# Mutational analysis of a minibinder against UPF0201 protein C4K47_06680

The target was UPF0201 protein C4K47_06680 from a Thorarchaeota archaeon.

Target sequence: MQGVARGKVYPTEDQERVEQAIKTVLSGGECTVVDHEAYAELEIAFNEAKSLEWLRQRIQDLRIIDAARTRLQSNWDGVRTRLCIDKQAAFLGRVRIIDDSEESPSLGYIEIMLQFDGLREFNRFVTWMTPRTENGRIVTDRR

Starting binder sequence: MEEIIDEILEVIDEIEDPEFKRKMMLWYKQFFEQIKGLSPEEKEDHARKLLAKIKEEVEAHENQ

The predicted pose of the binder on its target:
Amino acid sequence: MQGVARGKVYPTEDQERVEQAIKTVLSGGECTVVDHEAYAELEIAFNEAKSLEWLRQRIQDLRIIDAARTRLQSNWDGVRTRLCIDKQAAFLGRVRIIDDSEESPSLGYIEIMLQFDGLREFNRFVTWMTPRTENGRIVTDRR
Amino acid sequence: MEEIIDEILEVIDEIEDPEFKRKMMLWYKQFFEQIKGLSPEEKEDHARKLLAKIKEEVEAHENQ
Repeated sequence: MQGVARGKVYPTEDQERVEQAIKTVLSGGECTVVDHEAYAELEIAFNEAKSLEWLRQRIQDLRIIDAARTRLQSNWDGVRTRLCIDKQAAFLGRVRIIDDSEESPSLGYIEIMLQFDGLREFNRFVTWMTPRTENGRIVTDRR
Repeated sequence: MEEIIDEILEVIDEIEDPEFKRKMMLWYKQFFEQIKGLSPEEKEDHARKLLAKIKEEVEAHENQ
């Protein structure tokens, strides 16, 4: 698995706060900055699912598992998927899943792009991040 | 529902023809847009229909 989290920093925003939000979602990491004409783009690369443990716990605690799973599955193209997180909520240590086909927040979002070696690895990740639910409860028996 | 999605992806993953695989992935992605706002029961029904249609298309493609 290879992953990268990206966030845009517009001129009216505090870059350190955006960086901190991304580092909270990924439990740290080395941030790189790419300057564009209208904004800076912050990027943190990672290659282990455990970098997403904080996010995983939030998704499961907040009972938004189904929403997150739908995003991961609907964005799956056979190689890659993505999960988009509200940047403002992330600044406050909260998680709100963005359907980027229906929303375009004016200050952008944190995009977590994930690449896998195939369907089997993708499905293991989906089971770990967004376990199956039944009647609103997590079912640990994977079939 | 989740088991049906798993099977859809497994069927598509086994396709060797890149263009045909891409077409089936397009049907899969469009399915998520088609089921927005539907009840859970309706979503499952649409998923079962998609699986059946993809299997049918795979069989037809293999017989060419």

All structures, and the effect of each mutation on binding, were computed rather than measured.

## 1. Mutant E3Q

E3Q removed a negative charge from helix 1 of the starting binder, the initial template, which had no reliably modelled binding mode and thus no assignable contacts. Predicted affinity was essentially unchanged, and the template was kept. The mutant could not be placed reliably either.

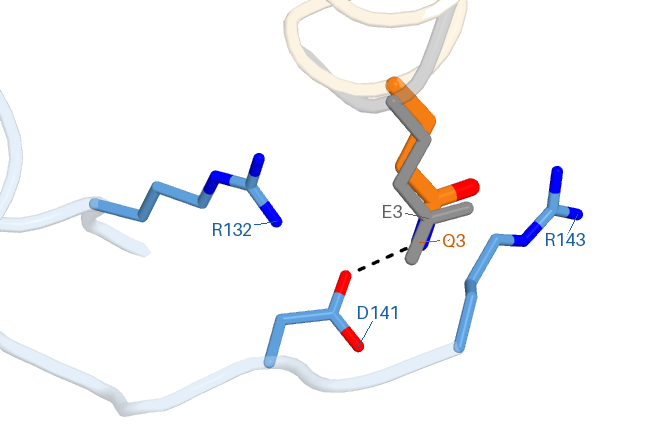
E3Q, with the old side chain in gray, the new one in orange, and target R132, D141 and R143 in blue. Here and below, any dashes link polar atoms that lie close in one sampled model; the discussion ignores those that don't recur across predictions.

## 2. Mutant E3D

E3D shortened the same side chain while preserving its charge. The mutation was predicted to be tolerated, without clear benefit, and was not retained. D3 formed a salt bridge with target R132, apparently too little by itself to improve the design.

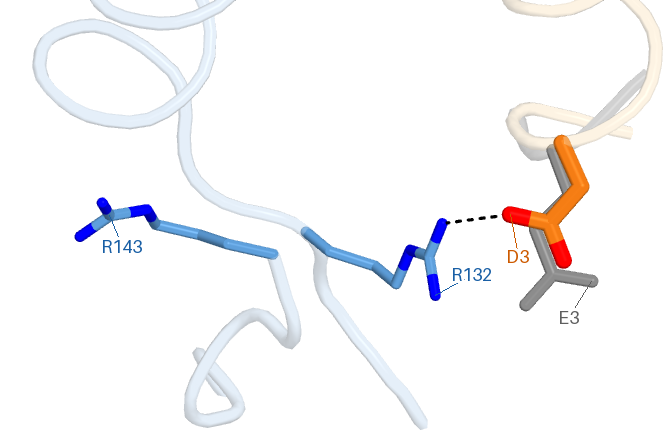
E3D beside target R132 and R143.

## 3. Mutant M25F

M25F put an aromatic ring in place of a helix 2 methionine whose contacts were undefined. Predicted affinity increased sharply, and this mutant became the template. The binder now adopted a well-defined position, with F25 resting against target W76, D77 and G78. A flat, rigid ring probably fitted this loop better than flexible methionine, helped by the close approach that glycine allows.

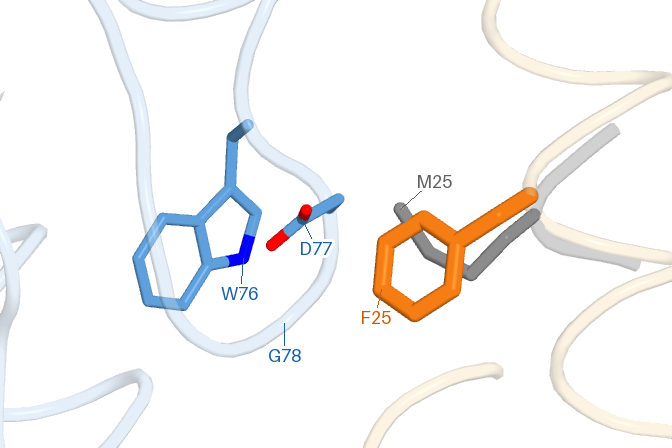
M25F with target W76, D77 and G78.

## 4. Mutant E2W/E3Q/L9W

Three mutations were combined in helix 1. In the template, E2 lay against target R69, formed a salt bridge with it and hydrogen-bonded to Q73; E3 grazed target R132; and L9 packed against target W76 and L119. The combination was predicted to be severely damaging and was discarded. No reliable binding mode remained. Loss of the salt bridge or crowding by tryptophan could have been responsible, whereas E3Q alone had been neutral in the starting binder.

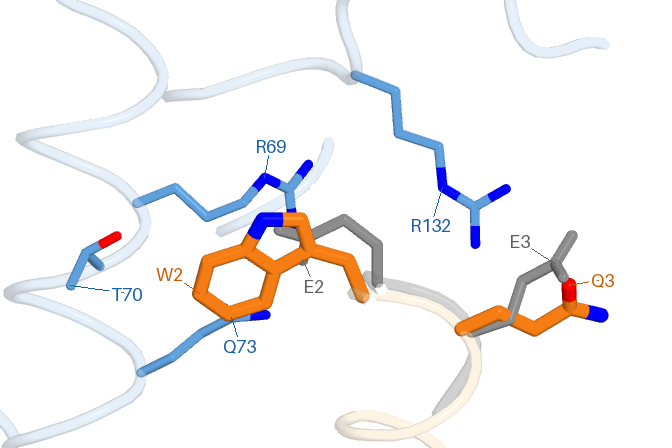
E2W and E3Q overlaid on the template's pose, with target R69, T70, Q73 and R132.

## 5. Mutant K29S

K29S shortened a helix 2 residue that hydrogen-bonded to target N75 but lay near the similarly charged R82. The modelled interaction became much weaker, so K29 stayed. The binder's placement was now uncertain. Serine was probably too short to reach N75, a loss that would have outweighed any relief from repulsion.

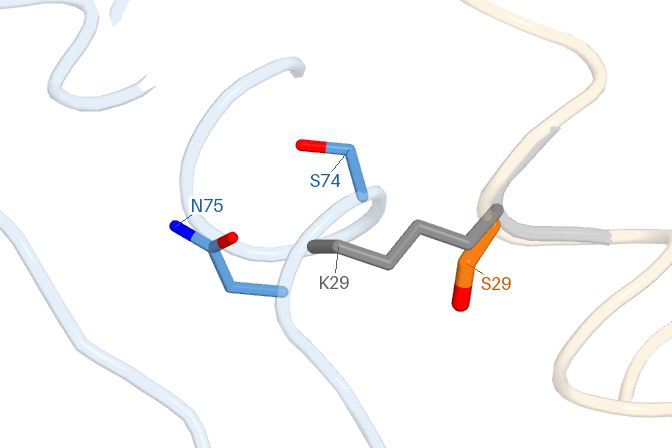
K29S overlaid on the template's pose, with target S74 and N75.

## 6. Mutant L9N

L9N introduced a polar amide where helix 1 met target W76 and L119. It was predicted to destabilize the complex greatly and was dropped. The model no longer settled on a binding mode. Because asparagine is close to leucine in size, the result suggested that this patch needed a nonpolar partner.

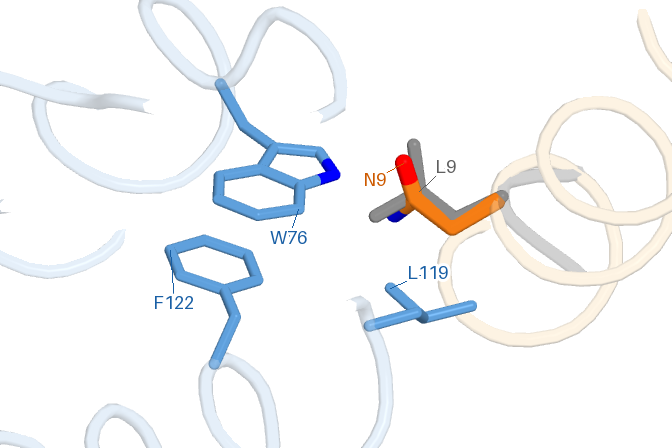
L9N superposed on the template's pose, with target W76, L119 and F122.

## 7. Mutant E2K/D6V/L9Y

In helix 1, E2K reversed the charge paired with target R69, D6V removed the acid paired with target R132, and L9Y enlarged the residue facing target W76 and L119. Predicted affinity decreased steeply, leaving the template unchanged. New contacts could not be assigned. Losing both acids opposite the arginines was a plausible cause, although the bulkier tyrosine may have contributed.

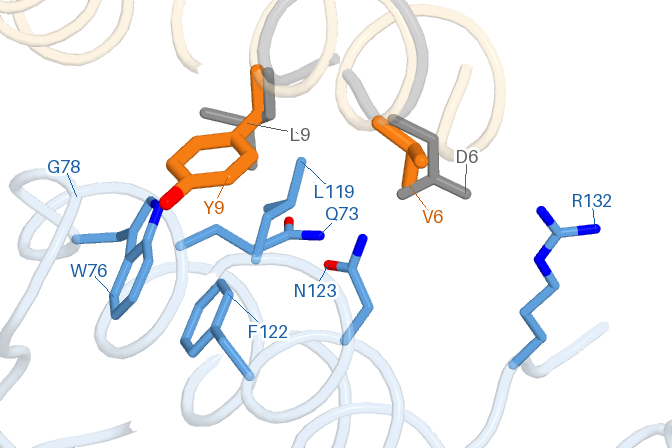
L9Y and D6V overlaid on the template's pose, with target Q73, W76, G78, L119, F122, N123 and R132.

## 8. Mutant I5Q/D13W/K36R

I5Q and D13W altered helix 1, where I5 brushed target Q73 and D13 lay against target L119. K36R replaced a loop lysine that formed salt bridges with target D99 and E102. Together they were predicted to impair binding severely, and none was kept. The mutant lacked a dependable placement. Arginine preserved the positive charge, making the helix 1 mutations likelier causes, but their effects were not separated.

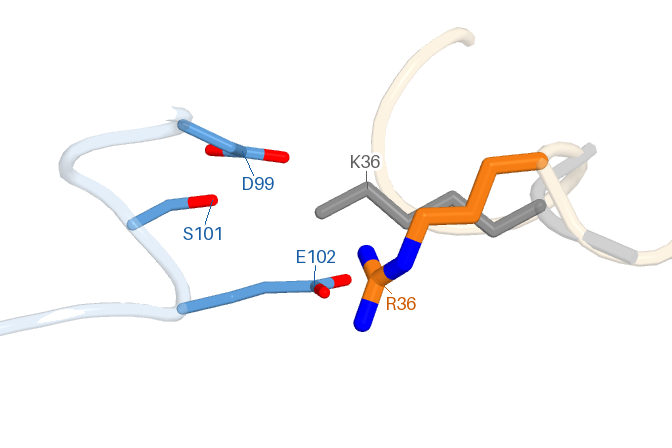
K36R superposed on the template's pose, with target D99, S101 and E102.

## 9. Mutant E3A

E3A trimmed the helix 1 glutamate that only grazed target R132. The modelled interaction was about as strong as before, and the template stood. A3 kept the same marginal contact. As with E3Q and E3D, the result implied that this side chain contributed little.

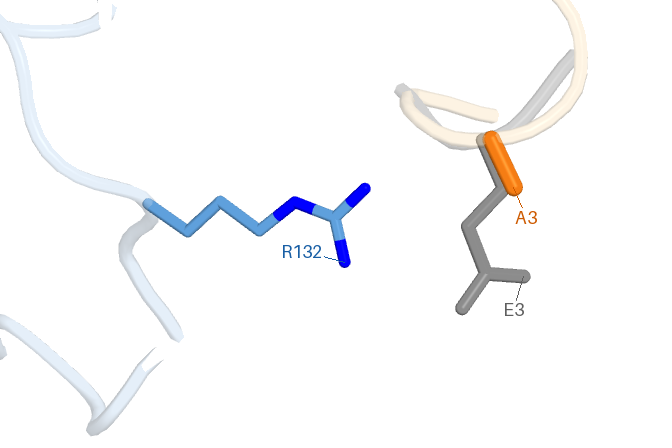
E3A beside target R132.

## 10. Mutant I5S

I5S placed a small polar residue at a helix 1 position that had only slight contact with target Q73. The mutation was predicted to be highly damaging and was not adopted. The binder lost its defined position, which so slight a contact did not explain. Isoleucine may instead have supported the packing of the binder's own helices.

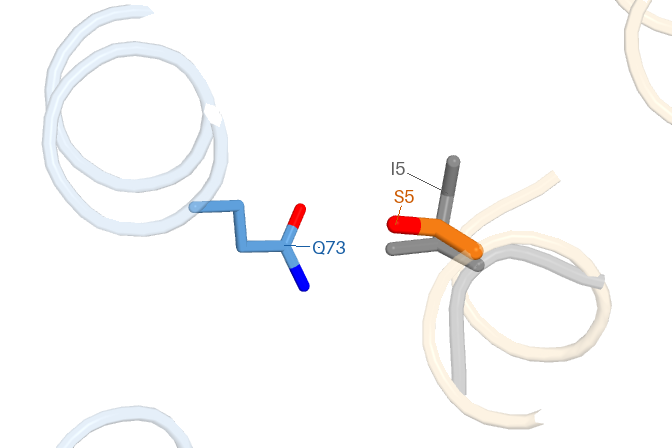
I5S overlaid on the template's pose, with target Q73.

## 11. Mutant D13M

D13M exchanged the helix 1 aspartate lying against target L119 for a longer, nonpolar residue. A large decrease in predicted affinity followed, so D13 was retained. No trustworthy contacts emerged. Methionine might seem a better neighbour for leucine, and the template's contacts did not account for the preference for aspartate.

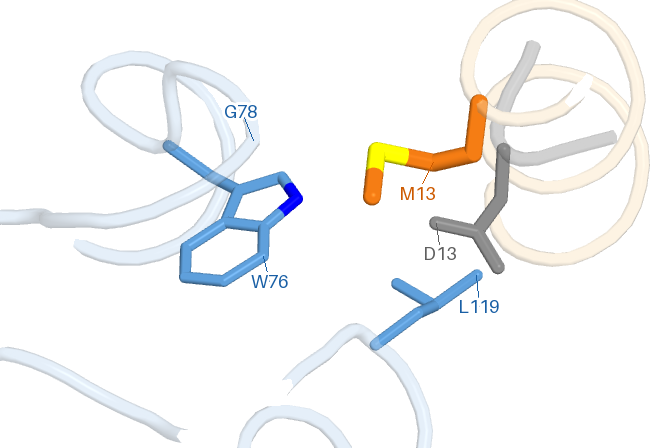
D13M with target W76, G78 and L119.

## 12. Mutant F32G

F32G deleted the helix 2 ring that covered T70, Q73 and S74 on a target helix. The modelled interaction weakened greatly, and the mutant was set aside. Its binding mode was unresolved. Glycine probably both removed a broad packing surface and made helix 2 less stable.

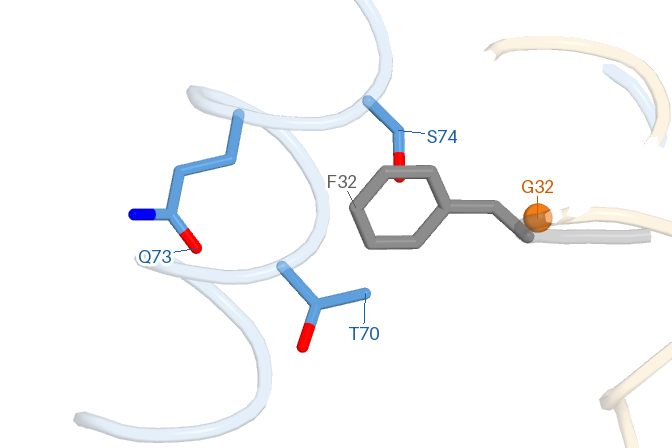
F32G with target T70, Q73 and S74.

## 13. Mutant K29F

K29F substituted an aromatic ring for the lysine that hydrogen-bonded to target N75 near R82. This was predicted to impair binding substantially, and the template was kept. The binder could not be positioned with confidence. Phenylalanine offers bulk but no side-chain hydrogen bond, so together with K29S the result pointed to a need for both reach and a donor group.

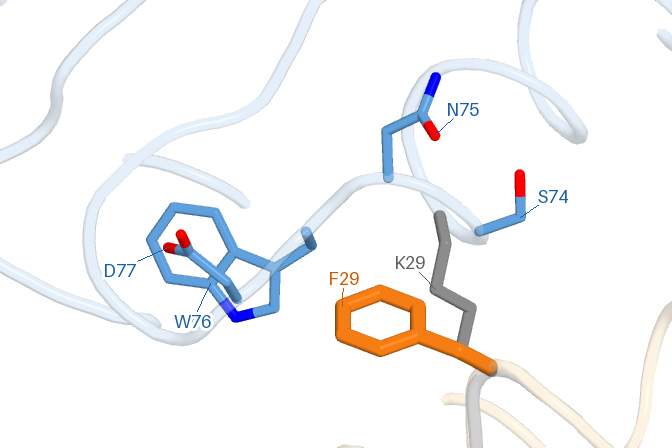
K29F superposed on the template's pose, with target S74, N75, W76 and D77.

## 14. Mutant E2D/Q34K/H61F

E2D shortened the acid that engaged target R69 and Q73, while Q34K in helix 2 and H61F in helix 3 changed residues with no persistent target contact. The combination was predicted to stabilize the complex greatly and became the template, with F25 retained.

D2 gave up the hydrogen bond to target Q73 but formed salt bridges with both R69 and R132, also packing against the latter. K34 and F61 still made no lasting contact. Bridging two arginines could explain the gain, but effects of the other mutations on the binder's fold or charge could not be excluded.

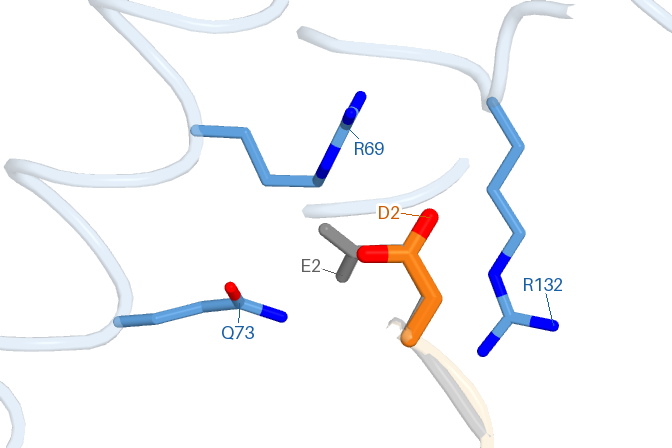
E2D with target R69, Q73 and R132.

## 15. Mutant I5L/D6N/K36M

I5L altered the residue brushing target Q73, and D6N neutralized a partner of target R132. K36M replaced the lysine that paired with target D99 and E102 and hydrogen-bonded to S101, close to the positive R71. Predicted affinity fell far below that of the new template, which was kept.

L5 still grazed target Q73, N6 traded the salt bridge for a hydrogen bond to target N123, and M36 made no persistent contact. Binder E10 gained packing against target L119, while binder E33 lost its hydrogen bond to target S101. The lost salt bridges probably dominated, even though binder K29 and E33 no longer sat near the like charges of target R82 and D99, respectively.

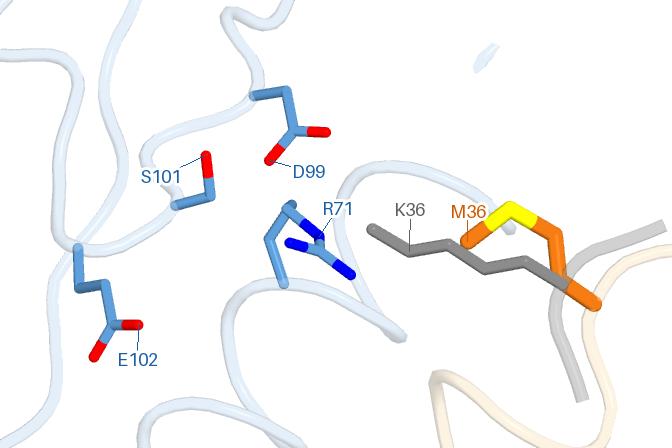
K36M with target R71, D99, S101 and E102.

## 16. Mutant D13F/F25N/K29L

These mutations replaced binder D13 beside target L119, F25 on the target's W76–G78 loop, and K29 at target N75. The set was predicted to be very damaging and was rejected. No credible binding mode was found. Loss of the ring and the hydrogen bond probably both mattered, and single mutants had shown all three positions to be sensitive.

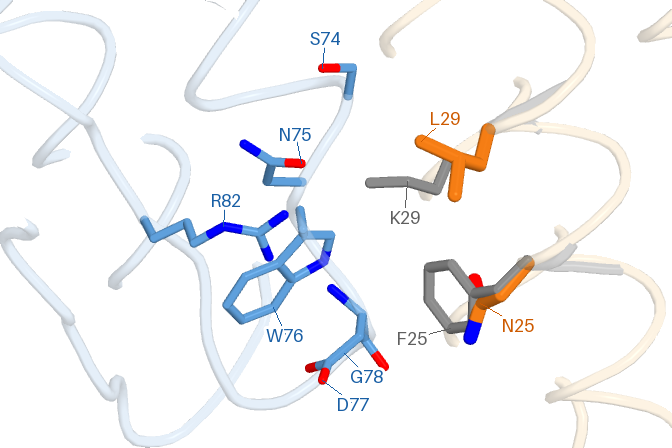
F25N and K29L overlaid on the template's pose, with target S74, N75, W76, D77, G78 and R82.

## 17. Mutant F25M/K29E/K49R

F25M restored methionine opposite the target's W76–G78 loop, K29E reversed the charge beside target N75 and R82, and K49R changed a helix 3 residue without lasting target contact. The modelled interaction became far weaker, and the template was retained. The binder moved to a different pose, in which M25 and E29 were disengaged and R49 lay against target T12, hydrogen-bonding to its backbone. Losing the helix 2 anchors probably released the original site, despite the possible attraction of E29 to target R82.

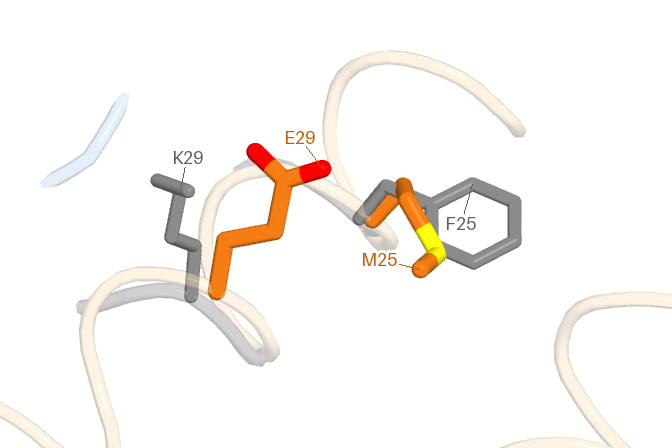
F25M and K29E, with the template binder overlaid on the new pose and no target residue near enough to draw.

## Final design and predicted preferences of the target

The best design was mutant 14, which carried E2D, M25F, Q34K and H61F relative to the start.

Final binder sequence: MDEIIDEILEVIDEIEDPEFKRKMFLWYKQFFEKIKGLSPEEKEDHARKLLAKIKEEVEAFENQ

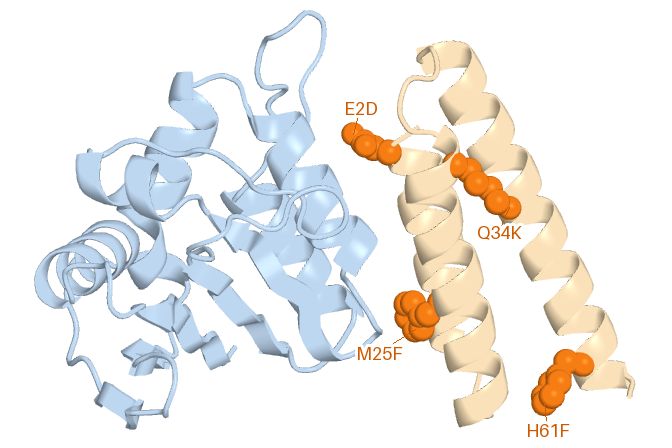
The final complex, with the target in pale blue, the binder in pale orange, and side chains differing from the start as orange spheres.

The predictions favored a nonpolar and aromatic centre on the binder: F25 on the target's W76–G78 loop, F32 across target T70, Q73 and S74, and a medium-sized aliphatic L9 against target W76 and L119. Binder Y28 also packed against target Q73 and S74 and hydrogen-bonded to the Q73 backbone, but was never varied.

Around this centre, they favored acids at binder positions 2 and 6 facing the target's R69/R132 pair, and lysine at 36 facing target D99 and E102, although these positions were changed only in combinations. Position 29 appeared to need a long hydrogen-bond donor for target N75. Binder I5 and D13 were best preserved, for reasons the contacts left open, whereas position 3 was permissive. The changes to avoid, according to the models, were removing the aromatic anchors, making position 5 or 9 polar, replacing K29, putting a large nonpolar residue at 13, and neutralizing or reversing the charges that formed the salt bridges.